# Tuning a minibinder against a Rickettsia tetratricopeptide repeat protein

The starting design is an 85-residue helical minibinder, modelled against a tetratricopeptide repeat family protein from Rickettsia, or possibly one domain of it.

Target sequence: MNNEEKFAYAAYLGRIGWYYRTWSDPKKAIEYDTKAKQVFDEVKGYDSIKCNVVFGSAISNIQLGNLEEAEKNIQMMEDMFNQNLVDQTDIATIYYAKAKLFNI

Starting binder sequence: SPITPPEVFALEFKVDIFVSVVTELAKVGTKDEVELLIYLTKIMIKKVKKIYKDASKAKKKTAKKLIKELEDLLDFVKEQLDKLN

Predicted structure:
């Protein structure tokens, strides 16, 4: 698969993860997030979408009580933001994830 | 435009998450935070409009849908700001 096909597949997996999150199945959501992240490791660009998959994992990890892993997810989002790999609109997802983590 | 079909697909995903997150933040934000959410929503509208300008007919339909969703979000966030004034 070329880069765009790998991206499309990874983004599809991430959307399935989000779907399971909506249906209150955070374990399944993380399974698909993990698959998406593995494909994204081979994808150039699309860092804001990679960041959205990491965001989903943070939310599901909070729901499961995996707070150490949620902190790692949020730190990765912040690192991407501070490295200018993502854009201004991603500050909203970072703030939301932090609010969820600290207001459990 | 350097934007490809996969980037339109990606933008749908990003917009869906953004709408969900901003909806919830606007309900509980301070005045300054809600003003920032208005600014960020306008940025997202601008990004989708850029794709609309250069996109195929099918992708223009998708972009119009996303713009409508974001404009509805903007109205909602402005309503939350008005409650704080």
């Amino acid at each position: 698969m070329n880069n765009e096909e790998k991206f499309a597949y990874a983004a599809y997996l991430g959307r399935i993860g989000w779907y399971y999150r909506t249906w209150s199945d955070p374990k399944k959501a993380i399974e698909y997030d993990t698959k998406a992240k593995q494909v994204f490791d081979e994808v150039k660009g699309y860092d804001s979408i990679k960041c959205n998959v990491v965001f989903g994992s943070a939310i599901s990890n909070i729901q499961l009580g995996n707070l150490e892993e949620a902190e790692k997810n949020i730190q990765m989002m912040e690192d991407m933001f501070n490295q200018n790999l993502v854009d201004q609109t991603d500050i909203a997802t970072i703030y939301y994830a932090k609010a969820k983590l600290f207001n459990i | 435009s350097p934007i490809t079909p996969p980037e339109v697909f990606a933008l749908e995903f990003k917009v869906d998450i953004f709408v969900s997150v901003v909806t919830e933040l606007a309900k509980v934000g301070t005045k300054d935070e809600v003003e920032l959410l208005i600014y960020l929503t306008k940025i997202m509208i601008k990004k989708v409009k850029k794709i609309y300008k250069d996109a195929s007919k099918a992708k223009k339909k998708t972009a119009k849908k996303l713009i409508k969703e974001l404009e509805d979000l903007l109205d909602f966030v402005k309503e939350q700001l008005d409650k704080l004034n």

The binder's first helix lies across a mostly helical target surface. Its Phe9 and Phe13 flank target Arg15, its Lys14 pairs with target Asp90, and its Val21, Glu24 and Leu25 gather around target Tyr96. The second helix covers target residues 87 to 91.

Every effect reported here rests on a computed assessment of a predicted structure, and nothing is measured. Each round makes substitutions in the incumbent, the best binder so far, and is compared with it.

## Round 1: E7M + A10E + K14S + I17M

Binder Glu7 has no stable partner, while Ala10 touches target Phe7 and Ile49. Lys14 bonds to target Ser48, Thr89 and Asp90, and Ile17 meets target Trp18, Asn52 and Phe55.

Predicted affinity falls. Met7 reaches target Tyr46, Glu10 pairs with target Arg15, and Met17 keeps both aromatic neighbours. Ser14, however, trades the lysine's whole network for a hydrogen bond to target Asn52, a loss that may outweigh the gains.

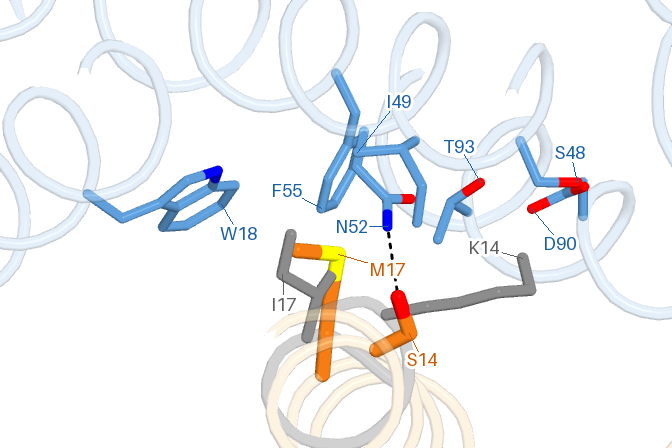
I17M and K14S near target Trp18, Asn52, Phe55 and Asp90, with old side chains gray, new ones orange and target residues blue. These views use one predicted model apiece and draw its polar contacts as dashes; only those that persist from model to model count as bonds in the text.

## Round 2: E7D + L25P

Binder Glu7, with no lasting contact, is shortened, and Leu25, which rests against target Ala92 and Tyr96, becomes proline.

The variant is expected to be a weaker binder. Asp7 only grazes the target, Pro25 loses target Ala92, and binder Glu24 slips off target Tyr96. Proline lacks a backbone amide hydrogen and may unsettle the helix.

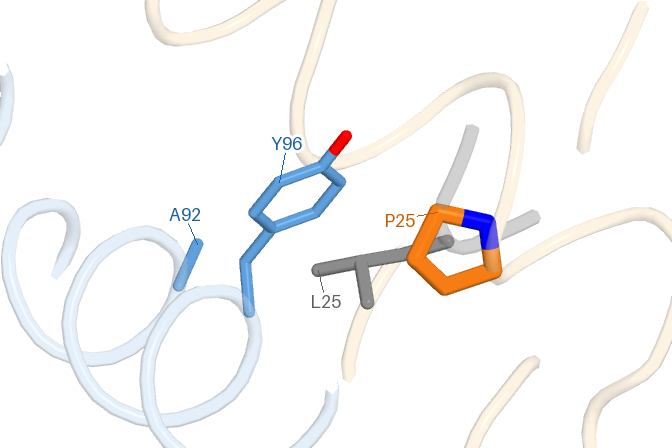
L25P beside target Ala92 and Tyr96.

## Round 3: K14R + S20E

Binder Lys14 hydrogen-bonds to target Ser48 and Thr89 and forms a salt bridge with Asp90. Binder Ser20 has no regular partner.

The pair is predicted to boost binding and becomes the incumbent. Arg14 bridges both target Asp87 and Asp90, touches Ile49, and hydrogen-bonds to Asn52, Thr89 and the Ser48 backbone. Glu20 merely brushes target Trp18. Arginine's broad charged tip can serve several acceptors at once, making it the likelier contributor, though neither substitution is tested alone.

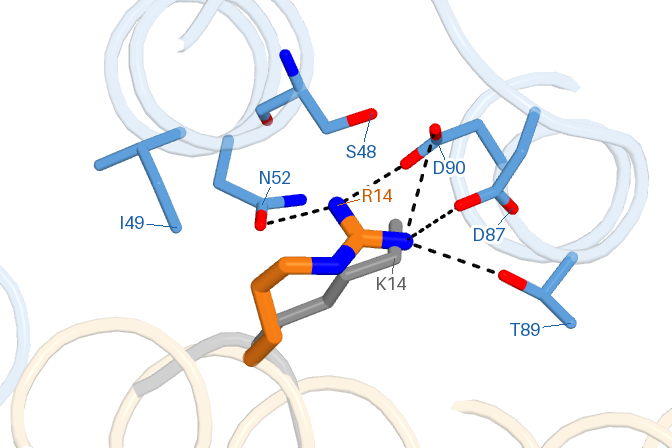
K14R among target Ser48, Asn52, Asp87, Thr89 and Asp90.

## Round 4: I3P + F13W + E20A + E69K

Binder Phe13 sits against target Gly14, Arg15, Trp18 and Ile49. Glu20 skims target Trp18, while Ile3 and Glu69 make no sustained contact.

This design is predicted to bind more weakly. Trp13 gains target Val53 but loses Trp18, and the other new residues find no partner. The salt bridge from binder Asp16 to target Arg15 disappears, as does Arg14's bond to target Asn52, so the larger ring may be disturbing its neighbours here.

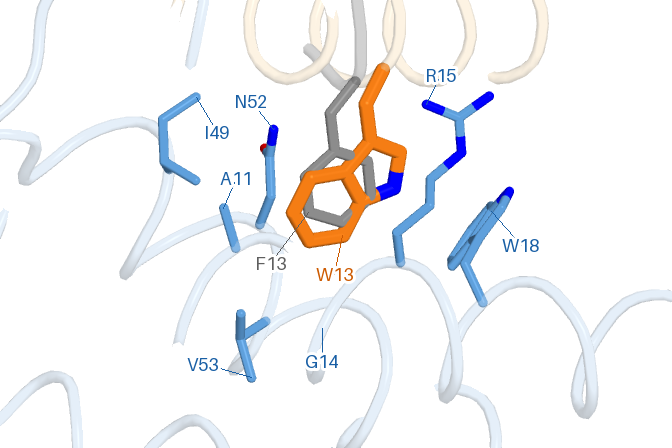
F13W near target Gly14, Arg15, Trp18, Ile49 and Val53.

## Round 5: F9W + A10W + Y39T + M44Q

Binder Phe9 touches target Ala11, Tyr12 and Arg15, and Ala10 touches target Phe7 and Ile49. On the second helix, Tyr39 hydrogen-bonds to target Gln88 and Met44 meets target Thr89.

Predicted affinity is essentially unchanged, so the incumbent stays. Trp10 adds target Tyr46 and Gln44 keeps Thr89, but Trp9 loses Tyr12 and Thr39 lets go of the target. Gains and losses may simply cancel.

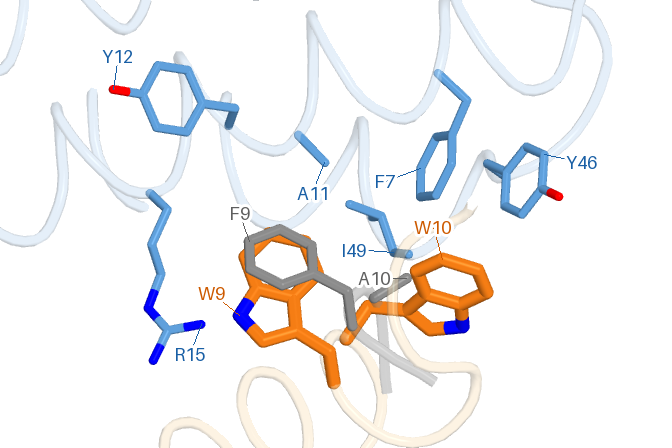
F9W and A10W beside target Phe7, Ala11, Tyr12, Arg15 and Tyr46.

## Round 6: E24T + L25K

Binder Glu24 and Leu25 both lean on target Tyr96, and Leu25 also reaches target Ala92.

Predicted affinity falls sharply. Thr24 keeps the tyrosine contact, whereas Lys25 abandons both partners and only grazes target Ala99. A charged side chain probably suits this nonpolar patch poorly, although losing Glu24 could matter too.

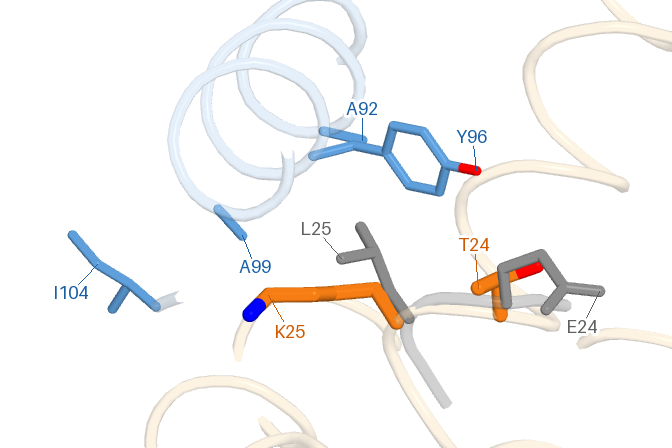
L25K and E24T near target Ala92, Tyr96 and Ala99.

## Round 7: F13W + I17S + D32E + K59A

Binder Phe13 and Ile17 share target Trp18, with Ile17 also touching target Asn52 and Phe55. Asp32 and Lys59 have no steady partners.

Binding is predicted to stay about level, and nothing is carried forward. Trp13 keeps the phenylalanine's contacts and adds target Asn52 and Val53. Ser17 hydrogen-bonds to Asn52 as binder Arg14 releases it, while Glu32 and Ala59 remain unengaged. The bigger ring perhaps just offsets the isoleucine's lost packing.

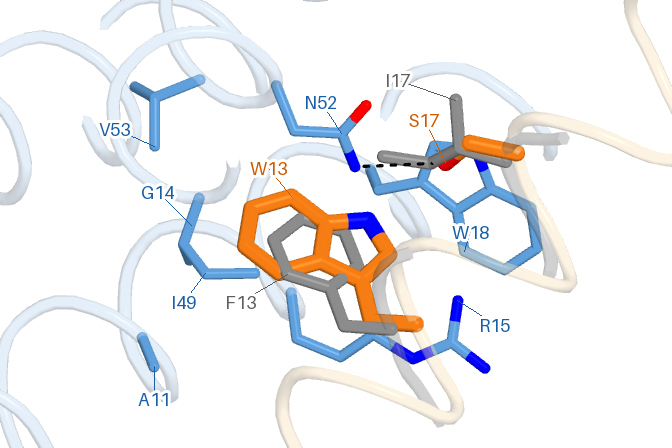
F13W and I17S near target Trp18, Ile49, Asn52 and Val53.

## Round 8: F9L + K47L

Binder Phe9 covers target Ala11, Tyr12 and Arg15, and Lys47 forms a salt bridge with target Asp87.

These substitutions are predicted to diminish binding. Leu9 holds none of the ring's contacts, and Leu47 hardly reaches the aspartate and cannot pair with its charge. Either loss could account for the decline.

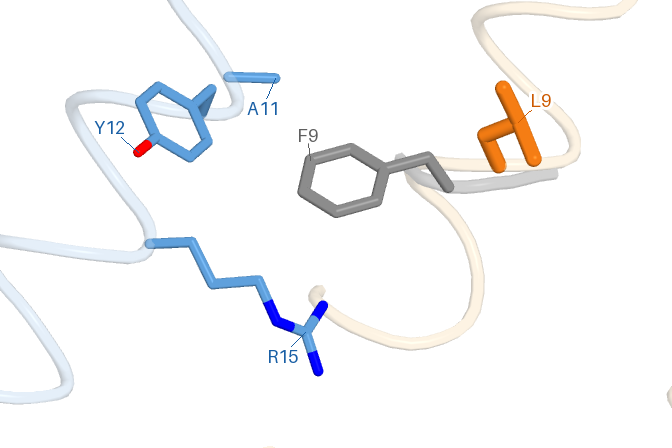
F9L beside target Ala11, Tyr12 and Arg15.

## Round 9: P6A + V21A

Binder Pro6 touches target Phe7 and Ala8, while Val21 sits among target Phe55, Ala92, Thr93 and Tyr96.

Predicted affinity rises, making this the new incumbent. Ala6 keeps the proline's partners, and Ala21 retains just target Thr93 and Tyr96. Nearby, binder Phe18 gains target Ala92 and Glu20 forms a salt bridge with target Arg21, although the second helix loses hydrogen bonds to target Gln88 and Tyr95. A smaller residue at 21 may let the first helix settle better, but Ala6 could also contribute.

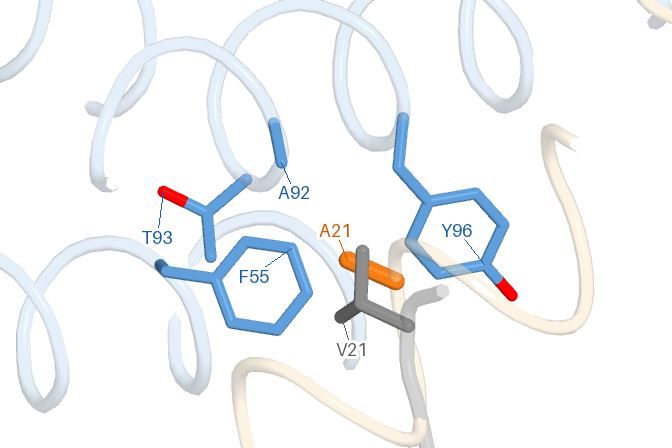
V21A among target Phe55, Ala92, Thr93 and Tyr96.

## Round 10: E7D + F9Y + E24R + L25M

In the incumbent, Glu7 hydrogen-bonds to target Tyr46, close to the like charge of target Glu4. Binder Phe9 touches target Ala11, Tyr12 and Arg15. Glu24 meets target Tyr96, and Leu25 meets target Ala92, Tyr95 and Tyr96.

The result is expected to be a much weaker binder. Asp7 and Arg24 keep their partners, Tyr9 loses target Tyr12, and Met25 exchanges target Ala92 for Ala99. Binder Phe13 also loses target Trp18. These modest shifts do not readily explain so large a drop.

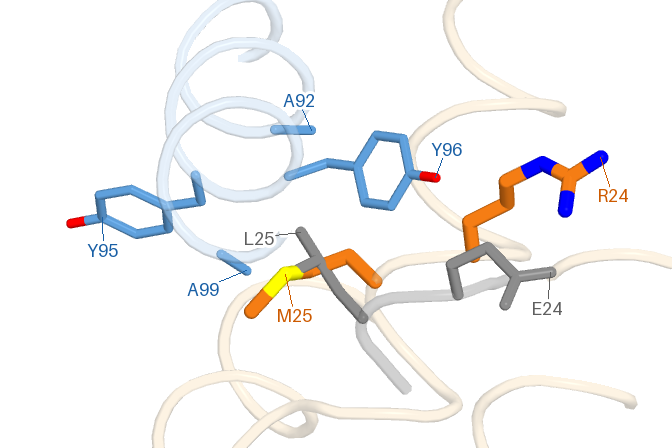
L25M and E24R near target Ala92, Tyr95, Tyr96 and Ala99.

## Round 11: F13W + R14K + T30N + M44F

Binder Phe13 lies against target Gly14, Arg15, Trp18 and Ile49, and Arg14 bonds to target Ser48, Asn52, Thr89 and Asp90. Met44 touches target Thr89, while Thr30 has no lasting contact.

Predicted affinity drops. Trp13 adds target Ala11 and Asn52, Phe44 keeps Thr89, and Asn30 stays free. Lys14 retains the Asp90 salt bridge but loses Asn52 and Thr89, and binder Glu20 and Ile43 lose contacts too. The thinner polar network is a plausible cause, consistent with round 3.

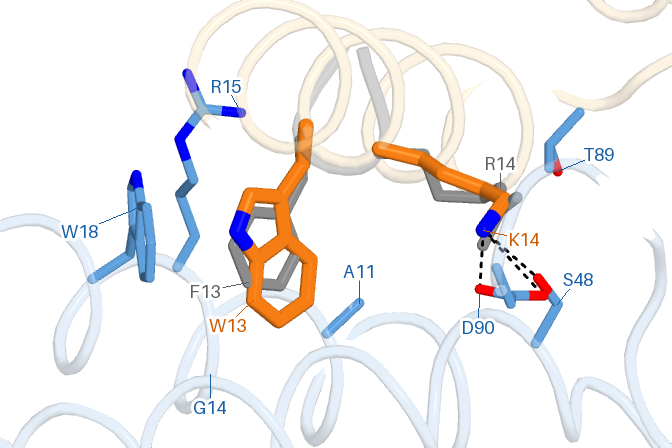
F13W and R14K near target Arg15, Trp18, Ser48, Thr89 and Asp90.

## Round 12: F9T + D16L

Binder Phe9 rests on target Ala11, Tyr12 and Arg15. Asp16 forms a salt bridge with that same arginine and touches target Trp18.

The variant is predicted to bind more weakly. Thr9 makes no stable contact, and Leu16 stays against both partners without the charge pairing, which binder Glu12 takes over. Together with round 8, this suggests that position 9 needs a ring to reach the target.

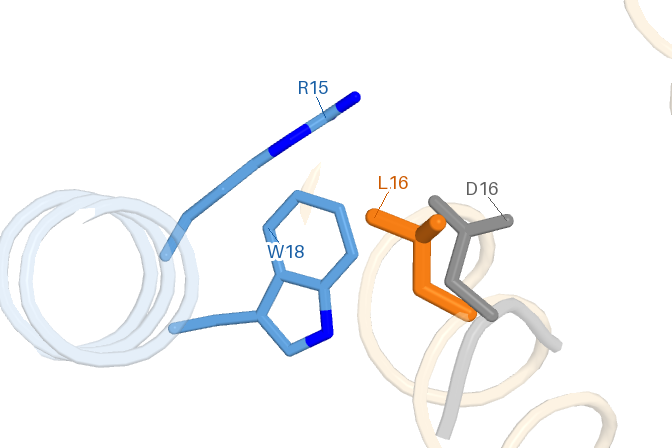
D16L beside target Arg15 and Trp18.

## Round 13: E12G + F13W + I43K + E69Q

Binder Glu12 brushes target Arg15, beside Phe13 in its site between target Trp18 and Ile49. Ile43 touches target Gln88 and Thr89, and Glu69 is unengaged.

Predicted affinity holds roughly steady, leaving the incumbent in place. Trp13 adds target Asn52 and Lys43 hydrogen-bonds to target Gln88, while Gly12 and Gln69 have no partners. Binder Asp16 loses its salt bridge and Arg14 its bond to Asn52, possibly balancing the gains.

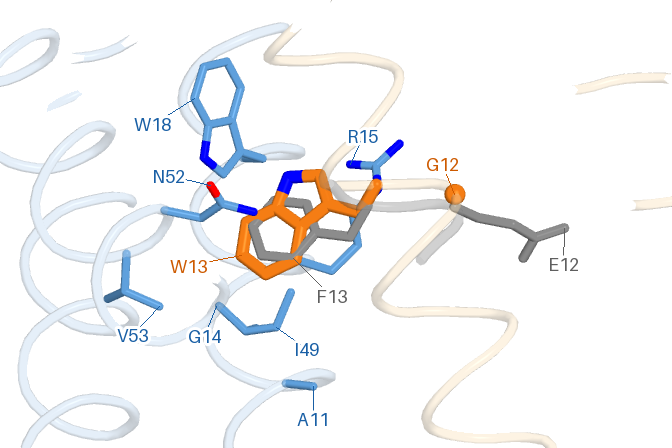
F13W and E12G near target Arg15, Trp18, Ile49 and Asn52.

## Round 14: E7D + L40K

Binder Glu7 hydrogen-bonds to target Tyr46, and Leu40 nestles against target Gln88 and Ile91.

The pair is predicted to diminish binding greatly. Asp7 loses the hydrogen bond yet remains near the negative charge of target Glu4. Lys40 keeps only Ile91, and binder Phe18 parts from target Ala92. Placing a charge against a hydrophobic side chain is probably costly, though Asp7 may share the blame.

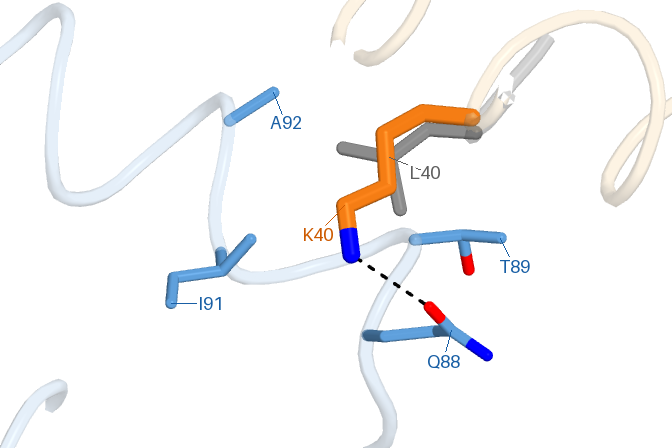
L40K near target Gln88, Thr89, Ile91 and Ala92.

## Round 15: V8L + E12G + F13W + I17S

Binder Val8 has no regular partner, and Glu12 skims target Arg15. Phe13 touches target Gly14, Arg15, Trp18 and Ile49, while Ile17 touches target Trp18, Asn52 and Phe55.

This combination is predicted to bind more tightly and takes over as the incumbent. Trp13 keeps the old contacts and adds target Ala11, Asn52 and Val53. Ser17 touches Phe55 and hydrogen-bonds to Asn52, which binder Arg14 releases. Leu8 and Gly12 make little or no contact.

Serine may leave room for the larger ring. Yet the same pairing brings no predicted gain in round 7, so its value seems to depend on the surrounding sequence.

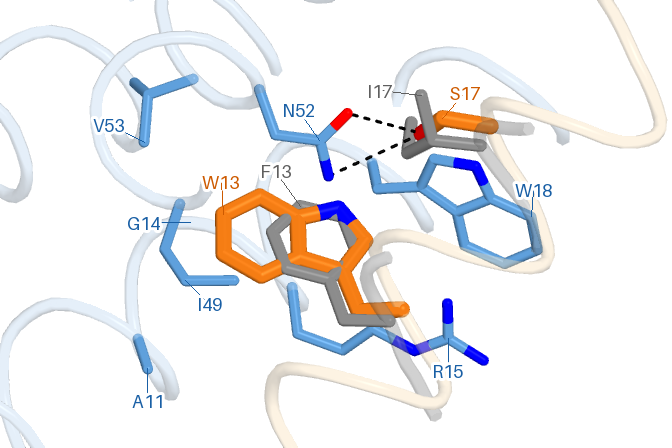
F13W and I17S among target Ala11, Arg15, Trp18, Asn52 and Val53.

## Round 16: E7D + S17T + L25Y + I43M

Binder Glu7 hydrogen-bonds to target Tyr46, and Ser17 to target Asn52. Leu25 lies against target Tyr95 and Tyr96, and Ile43 against target Gln88 and Thr89.

A weaker binder is expected. Thr17 preserves its hydrogen bond and Tyr25 adds target Ala99, but Asp7 loses Tyr46 and Met43 loses Thr89. Those losses, or crowding by the bulkier residues, may be responsible.

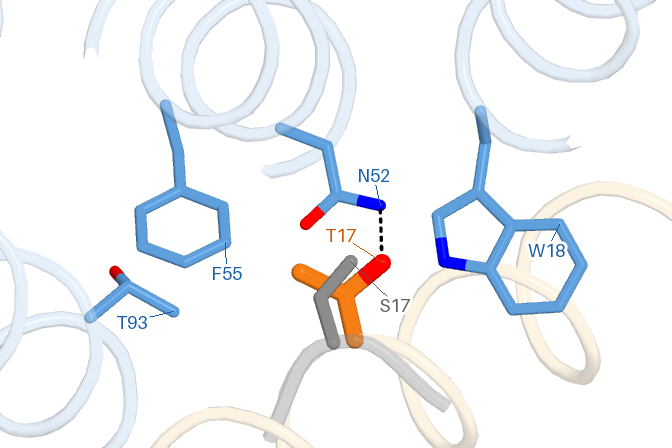
S17T near target Trp18, Asn52, Phe55 and Thr93.

## Round 17: G12E + A21R + E24K + I43T

Binder Gly12 grazes target Arg15, and Ala21 fits against target Ala92, Thr93 and Tyr96. Glu24 also touches Tyr96, while Ile43 meets target Gln88 and Thr89.

Predicted affinity falls steeply. Arg21 hydrogen-bonds to target Asn52 and Thr93, but binder Trp13, Ser17 and Phe18 each lose a contact. Lys24 keeps Tyr96, Thr43 loses Gln88, and Glu12 finds no partner. Arginine may be too large for a site where alanine fits, though the charge reversal at 24 could also matter.

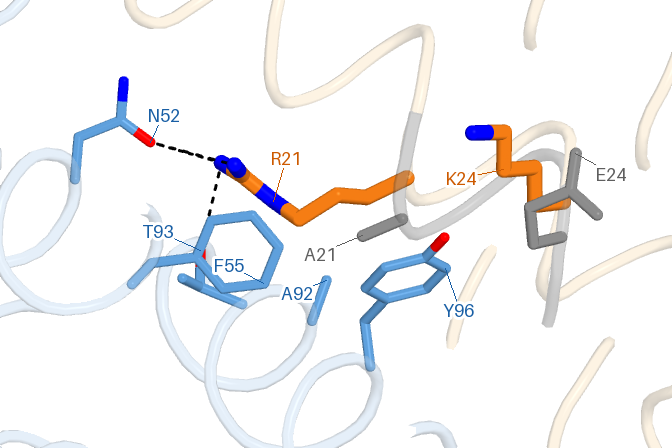
A21R and E24K near target Asn52, Phe55, Ala92, Thr93 and Tyr96.

## The resulting design

The best design overall comes from round 15 and carries P6A + V8L + E12G + F13W + K14R + I17S + S20E + V21A. Its interface is modelled with confidence, and it is predicted to bind far more tightly than the starting design.

Final binder sequence: SPITPAELFALGWRVDSFVEAVTELAKVGTKDEVELLIYLTKIMIKKVKKIYKDASKAKKKTAKKLIKELEDLLDFVKEQLDKLN

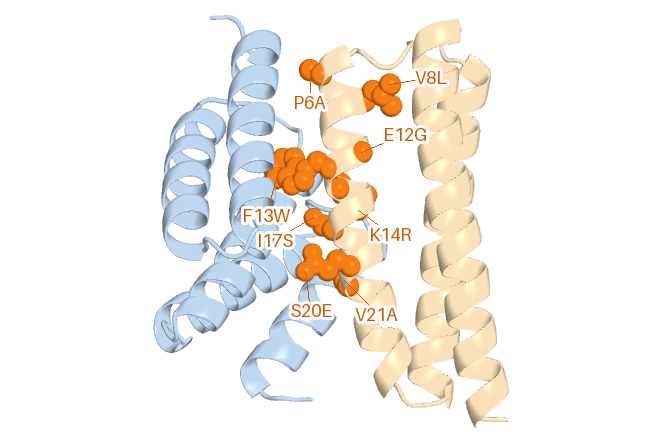
The whole final complex, with the target pale blue, the binder pale orange and side chains that differ from the start as orange spheres.

## What this target wants from a binder

Because substitutions always come in groups, these preferences are inferences. The predictions favor a first helix with phenylalanine at 9 over target Ala11, Tyr12 and Arg15, and a large aromatic at 13 between target Trp18 and Ile49. Tryptophan there accompanies a gain only alongside serine at 17, which bonds to target Asn52, and even then not always. Position 21 seems best kept small.

They also favor complementary charges: binder Arg14 and Lys47 facing target Asp87 and Asp90, and binder Asp16 and Glu20 facing target Arg15 and Arg21. Leucine suits position 25, against target Tyr95 and Tyr96, and position 40, against target Ile91.

The predictions argue against lysine at 25 or 40, proline at 25, a nonaromatic residue at 9 and arginine at 21. Binder Glu7, Glu24 and Leu25 are also best retained, since every variant that replaces one is predicted to bind more weakly, even when it adds contacts.